Engineer: The target is the toxin component of a toxin-antitoxin system from Actinomycetes, possibly just one domain of it, and the binder is an antibody Fv.

Target: MWHNNRVEVFESALKHGIDPEDSLYVVQHSLRSFLMREDPRKVLYLGFSSSGQALEVVTAETELFGEALIHSMPMRKRYQKLMEGGRNE

Starting design: VH: QVQLVQSGAEVKKPGASVKVSCKASGYNFRFALINWVRQAPGQGLEWMGWIYPNDGSTNYAQKVQGRVTMTADTSTSTAYMDLRSLRSDDTAVYYCARGDLQYDEDSPVFMDVWGQGTTVTVSS VL: DIVMTQTPLSLSVTPGQPASISCKSSQSLLNDEGNNDLYWYLQKPGQPPQLLIYEGSNRFSGVPDRFSGSGSGTDFTLKISRVEAEDVGIYYCMQDHQSPYTFGQGTKVEIK

Computed backbone of the complex, before any changes:
Amino acid sequence: MWHNNRVEVFESALKHGIDPEDSLYVVQHSLRSFLMREDPRKVLYLGFSSSGQALEVVTAETELFGEALIHSMPMRKRYQKLMEGGRNE
Amino acid sequence: QVQLVQSGAEVKKPGASVKVSCKASGYNFRFALINWVRQAPGQGLEWMGWIYPNDGSTNYAQKVQGRVTMTADTSTSTAYMDLRSLRSDDTAVYYCARGDLQYDEDSPVFMDVWGQGTTVTVSS
Amino acid sequence: DIVMTQTPLSLSVTPGQPASISCKSSQSLLNDEGNNDLYWYLQKPGQPPQLLIYEGSNRFSGVPDRFSGSGSGTDFTLKISRVEAEDVGIYYCMQDHQSPYTFGQGTKVEIK
């Protein structure tokens, strides 16, 4: 869970039909996360929703709303490969 | 221009180890897989595994699991494949190949750019 | 492991004539996005493999249009409409549907 701040959901995070609750679940319980860039800070989260759907979810730090969901979609094959790999357990 | 340049040929005895390097340029090394593929003399291609340089995660082919370690140094954009307990049937040309591209690439393709190959000869 | 079986293993072609190579996988390569996880590579003598076809039928950048891929699921074909001298080498199909990623045995194409 990112800290106690409410996460704002931008329209761009809705365009692939992913329920915002599922997107937020992945942010909170991701299997992997990657800092994509600074300024603005963007983070990619990879994981499964509570119903087991594999998702890729992007957040960005915004001036007005703090962290916001800006993208969410079914996890693409390129990232499914990363889920097959192992880190040092 | 995307390029993978590998270290030079190696001659080893059974039981030794070899470490092959693969230096990347022309793209964001951190966010694409590096695969390792080998080819024994007169034989086909055998995938050994990949490393994701961004977080060091790996996926090894079961046949080499336990003997291989793949690492990456993002400060030098260099991937490494260390193969231990060498046997004569490890004699091969070892290739590195770039895997899928970073986020938002429209046309990610697996193993689209290959290094020139590194010949490893294991003989007693 | 997914077994990739190529036929023929060797092919001798008169220049300017067509060539056809079959690749069969032991499991379907159709992924959740509706694409086939099937690639074709050419390894020319003394060179690393180079990508020709991805997703079963898409030509990689710079690949001549005399190369075409077709098929779906478990049965795939690479066709060369008119074989040229520069097409000589060993052709491999490969799958990245599941680990370990595997290649066919290779098909050697020669000019007779």

What does the site look like?

Analyst: With sequential numbering along each chain, it spans target strands carrying R32, F34, M36 and L44 and a helical stretch carrying K77, R78, Y79, K81 and L82. All structures and binding effects here come from prediction, not laboratory measurement.

Engineer: The starting design is our first reference. VH S57, in CDR-H2, hydrogen-bonds to target R32 and rests against R87. Is S57R a predicted downgrade?

Analyst: Yes, a downgrade. The variant has no reliable pose, so the reason is a guess: arginine may be repelled by those target arginines.

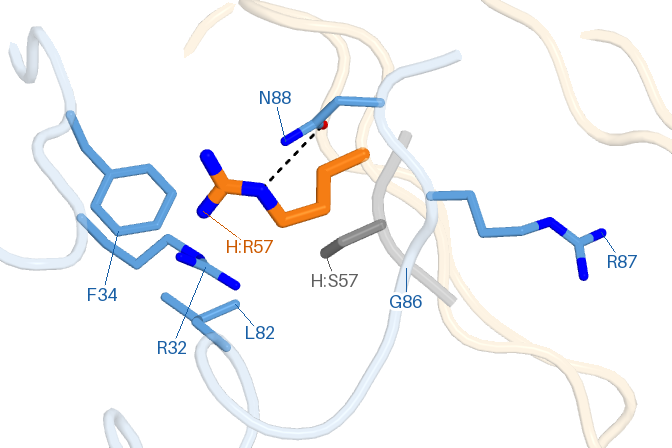
VH S57R near target R32 and R87, with the old side chain gray, the new one orange and target residues blue. The close-ups each come from a single predicted structure, whose polar contacts are dashed; the text follows the consensus of the predictions, so the two can differ.

Engineer: VH Y52, in the same loop, packs against target F34 and L82. Should Y52F bind worse?

Analyst: No, it should bind better, and it becomes the reference. Phenylalanine keeps both contacts, and VH N54 now reaches F34. This greasy patch probably prefers a ring without a hydroxyl.

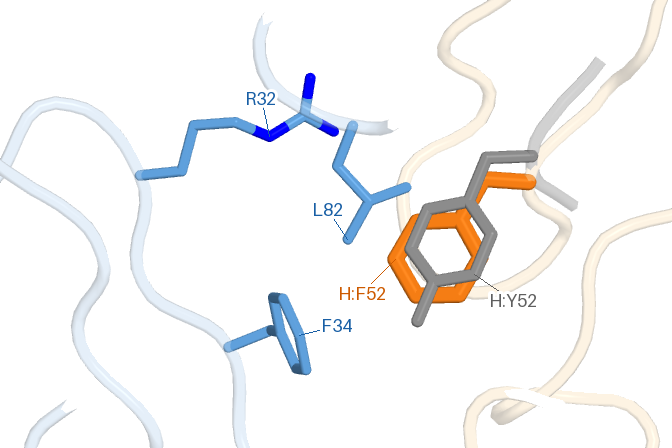
VH Y52F with target F34 and L82.

Engineer: VL Y101, in CDR-L3, only grazes target K81 and E84. Before I order Y101L, does it hurt?

Analyst: Yes, predicted binding suffers. Leucine makes no lasting target contact, though losing such faint contacts hardly explains the drop.

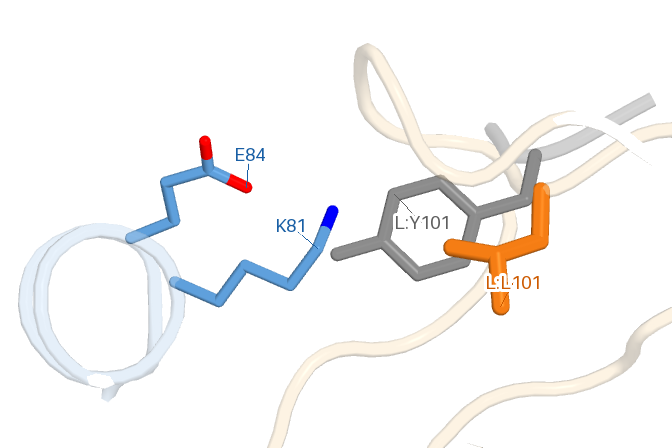
VL Y101L with target K81 and E84.

Engineer: VL D96, also in CDR-L3, forms salt bridges with target K77 and K81. Claim: D96K is a better binder. Agree or disagree?

Analyst: Disagree; it is predicted to bind far worse. No trustworthy pose emerges. Reversing the charge presumably turns attraction to those lysines into repulsion.

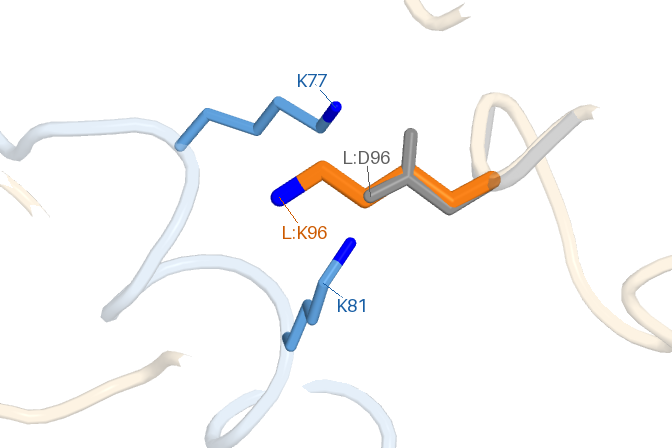
VL D96K, laid onto the earlier pose, with target K77 and K81.

Engineer: In CDR-H3, VH Y103 packs against target M36, L44, V58, H71 and Y79 and hydrogen-bonds to H71, while VH P108 leans on R78. Is Y103K with P108G a downgrade?

Analyst: No, a predicted upgrade, and both edits carry forward. K103 makes a backbone hydrogen bond with target R78, and G108 has no steady contact. VH F31 takes over packing on L44 and Y79, and VH N28 bonds to the M36 backbone. That rearrangement may explain the gain, but neither edit can be credited alone.

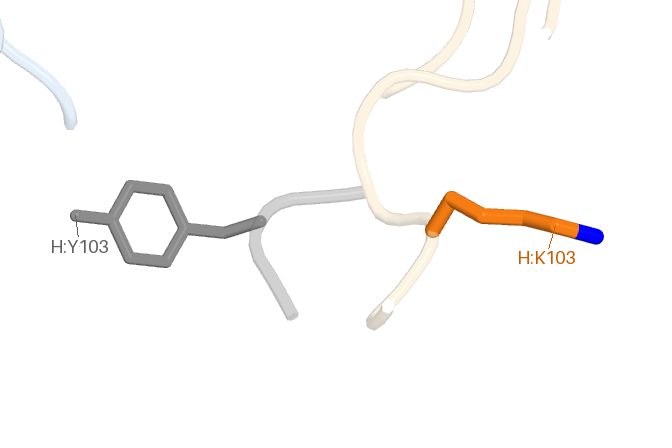
VH Y103K, with the old binder laid onto the new pose.

Engineer: VH L33, in CDR-H1, brushes target L82, and VL D37, in CDR-L1, salt-bridges to K77. Should VH L33E with VL D37Q bind worse than the reference?

Analyst: Yes, it should be far worse. The pose is uncertain. Losing the salt bridge or placing a charge beside L82 could each be responsible.

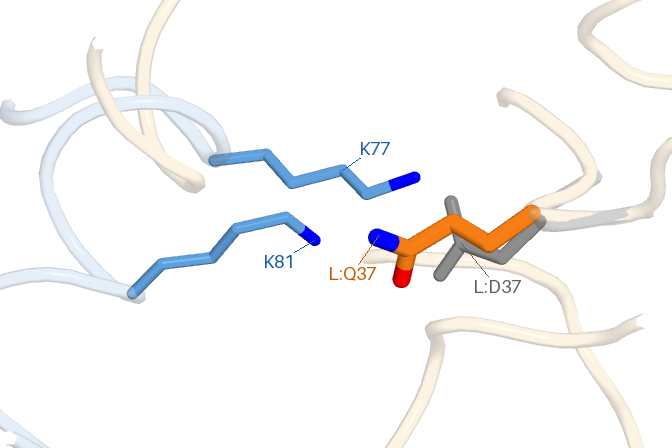
VL D37Q, laid onto the earlier pose, with target K77 and K81.

Engineer: VH L101, in CDR-H3, packs against target R78 and L82, while VL Y39 barely reaches K77. Does VH L101F with VL Y39H hurt?

Analyst: Yes, predicted binding suffers badly. F101 still touches L82 and makes a backbone hydrogen bond with R78, while H39 has no stable contact. These modest changes don't explain so large a loss.

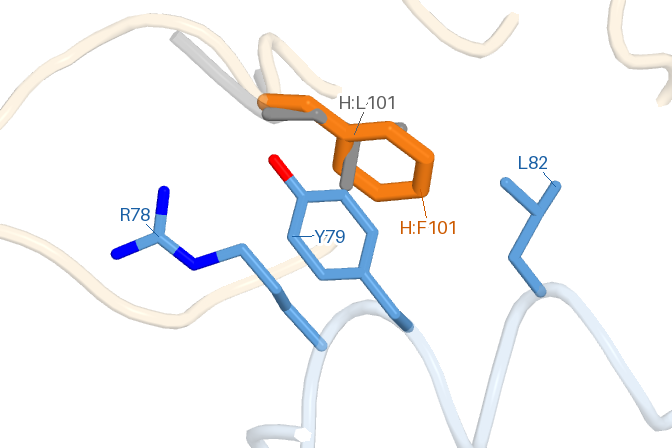
VH L101F with target R78, Y79 and L82.

Engineer: Claim: VH L101E alone, replacing that same leucine against R78 and L82, improves binding. Agree?

Analyst: Disagree; the prediction is far worse. Glutamate leaves L82 and only skims R78, and VH F31 loses L44 and Y79. Despite the nearby positive charge, this spot seems to need a fitting hydrophobic side chain.

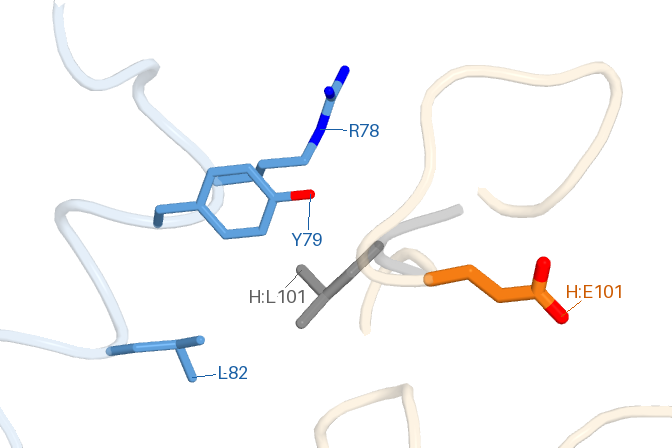
VH L101E with target R78, Y79 and L82.

Engineer: VH R30, in CDR-H1, lies against target L35. Is R30T a downgrade?

Analyst: No, a predicted upgrade, and the new reference. Threonine makes no steady contact, so the contacts don't explain it. Shedding positive charge near a basic surface may help.

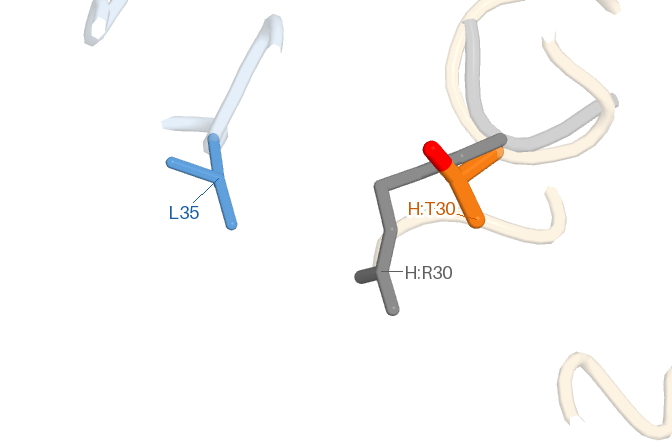
VH R30T with target L35.

Engineer: VH G99, in CDR-H3, has no regular target contact. Should G99E bind worse?

Analyst: No, it should bind better, so we keep it. Glutamate forms a salt bridge with target K81, which apparently outweighs lost packing of VH L101 on R78 and VH F110 on K81.

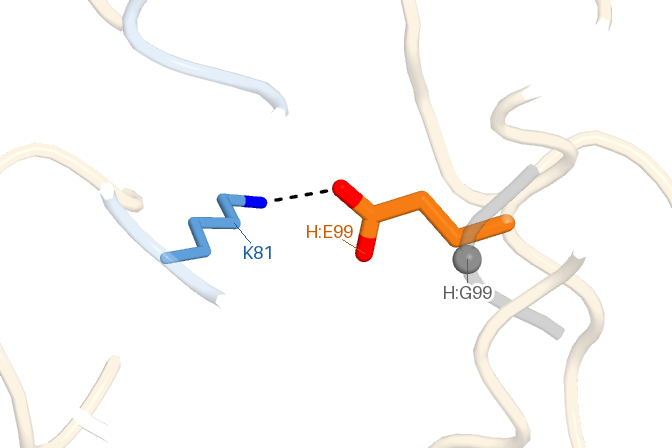
VH G99E with target K81.

Engineer: VH F31 packs against target M36, L44 and Y79, and VL N31 grazes K77. Would VH F31V with VL N31D hurt?

Analyst: Yes, predicted binding suffers. V31 touches F34 and M36 but misses L44 and Y79, while D31 still only grazes K77. Valine's shorter reach is a plausible cause, though this trial doesn't isolate it.

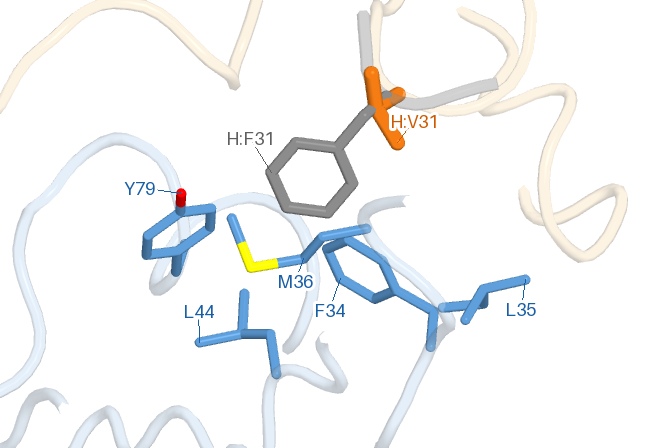
VH F31V with target F34, M36, L44 and Y79.

Engineer: VH L33 lightly touches target K81 and L82, and VH K103 has its backbone bond with R78. Claim: L33R with K103P binds better. Agree?

Analyst: Disagree; it is modelled as far worse. P103 packs against M36 and H71, but R33 puts positive charge beside K81, and the VH E99 salt bridge disappears. Repulsion is a likely contributor, though proline could also distort the loop.

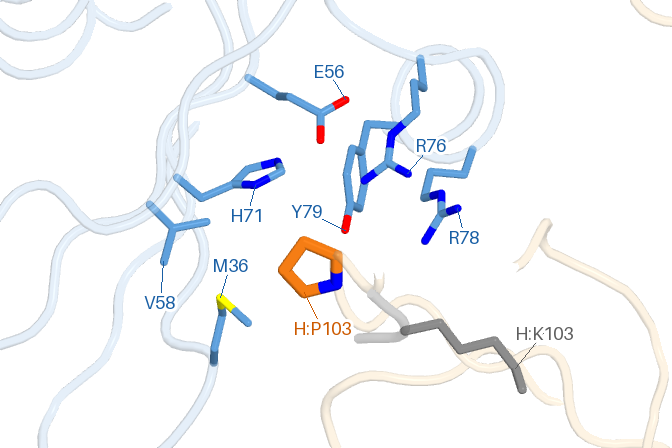
VH K103P, with the old binder laid onto the new pose, near target M36, H71 and R78.

Engineer: VH K103 and VH S107 both make backbone hydrogen bonds with target R78. Is K103A with S107Y a downgrade?

Analyst: No, essentially a lateral move in the predictions, and the reference stays. Both bonds persist, suggesting that the backbone matters more here than the side chains.

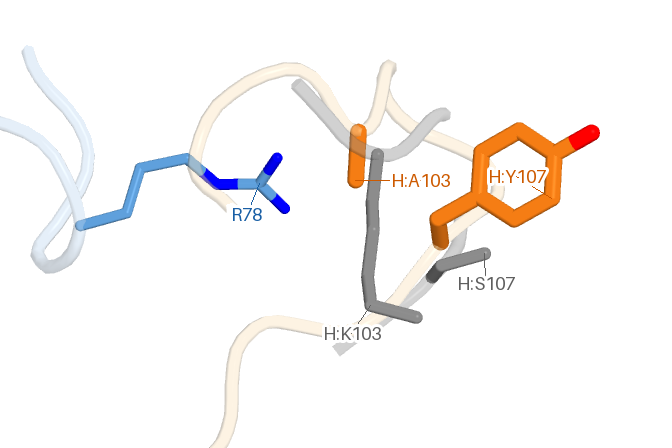
VH K103A and S107Y with target R78.

Engineer: VH F52 packs against target F34 and L82, and VL Y39 now hydrogen-bonds to K77. Should VH F52D with VL Y39W bind worse?

Analyst: Yes, it should be far worse. D52 gains a salt bridge with R32 but abandons the hydrophobic patch, and W39 loses K77. The new bridge apparently cannot cover the combined losses.

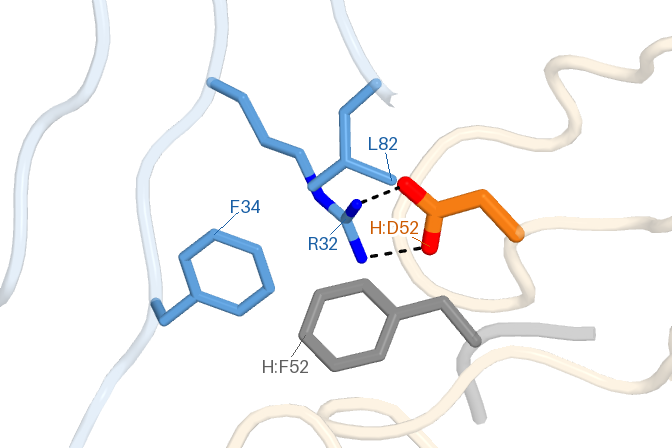
VH F52D with target R32, F34 and L82.

Engineer: VH W50, in CDR-H2, rests on target K81 and G85. Does W50A hurt?

Analyst: Yes, predicted binding suffers. Alanine has no steady contact, and VH S57 also loses G85. The broad ring probably fills space that a methyl group cannot.

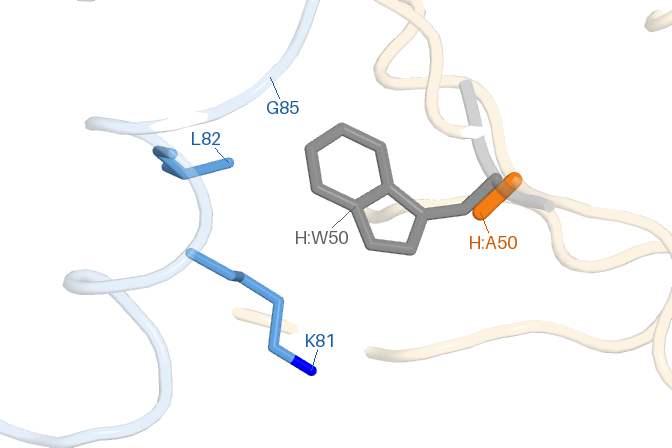
VH W50A with target K81, L82 and G85.

Engineer: VH D55 salt-bridges to target R32 and packs against F34. Claim: D55M is a better binder. Agree?

Analyst: Disagree; it is expected to bind worse. Methionine keeps the F34 contact but loses the salt bridge, so the charge seems to matter.

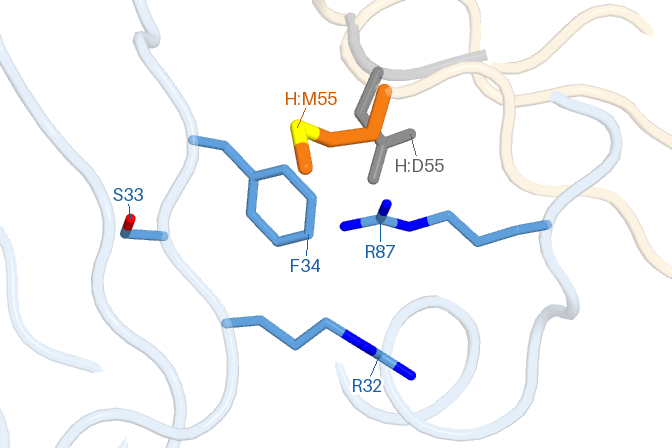
VH D55M with target R32 and F34.

Engineer: Which design is best overall?

Analyst: The one carrying VH R30T, Y52F, G99E, Y103K and P108G. It is predicted to bind far better than the start, with a confidently modelled interface.

Final design: VH: QVQLVQSGAEVKKPGASVKVSCKASGYNFTFALINWVRQAPGQGLEWMGWIFPNDGSTNYAQKVQGRVTMTADTSTSTAYMDLRSLRSDDTAVYYCAREDLQKDEDSGVFMDVWGQGTTVTVSS VL: DIVMTQTPLSLSVTPGQPASISCKSSQSLLNDEGNNDLYWYLQKPGQPPQLLIYEGSNRFSGVPDRFSGSGSGTDFTLKISRVEAEDVGIYYCMQDHQSPYTFGQGTKVEIK

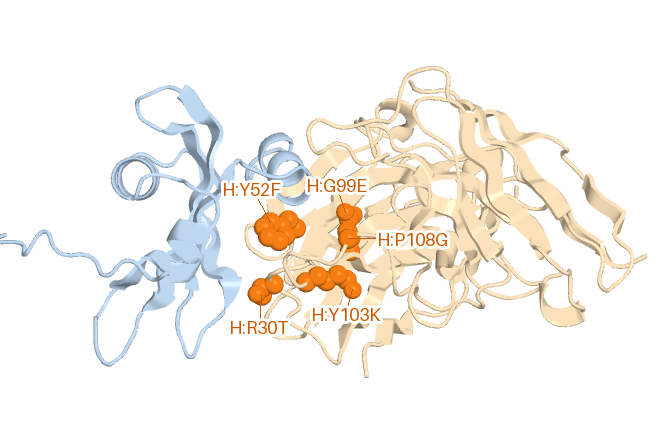
The whole final complex, with the target pale blue, the binder pale orange and side chains that differ from the start as orange spheres.

Engineer: So what does this target want from a binder?

Analyst: The predictions favor acidic side chains facing its basic residues: VH D55 at R32, VH E99 at K81, VL D96 at K77 and K81, and probably VL D37 at K77. They also favor hydrophobic packing: VH F52 on F34 and L82, VH L101 on L82, VH W50 on K81 and G85, and probably VH F31 on M36, L44 and Y79. VH 103 and 107 hold R78 through backbone bonds and look more tolerant. The predictions argue against adding positive charge near target R32, K77 or K81, shrinking the packing aromatics, or trading a hydrophobic contact for an acid just because a basic residue is close.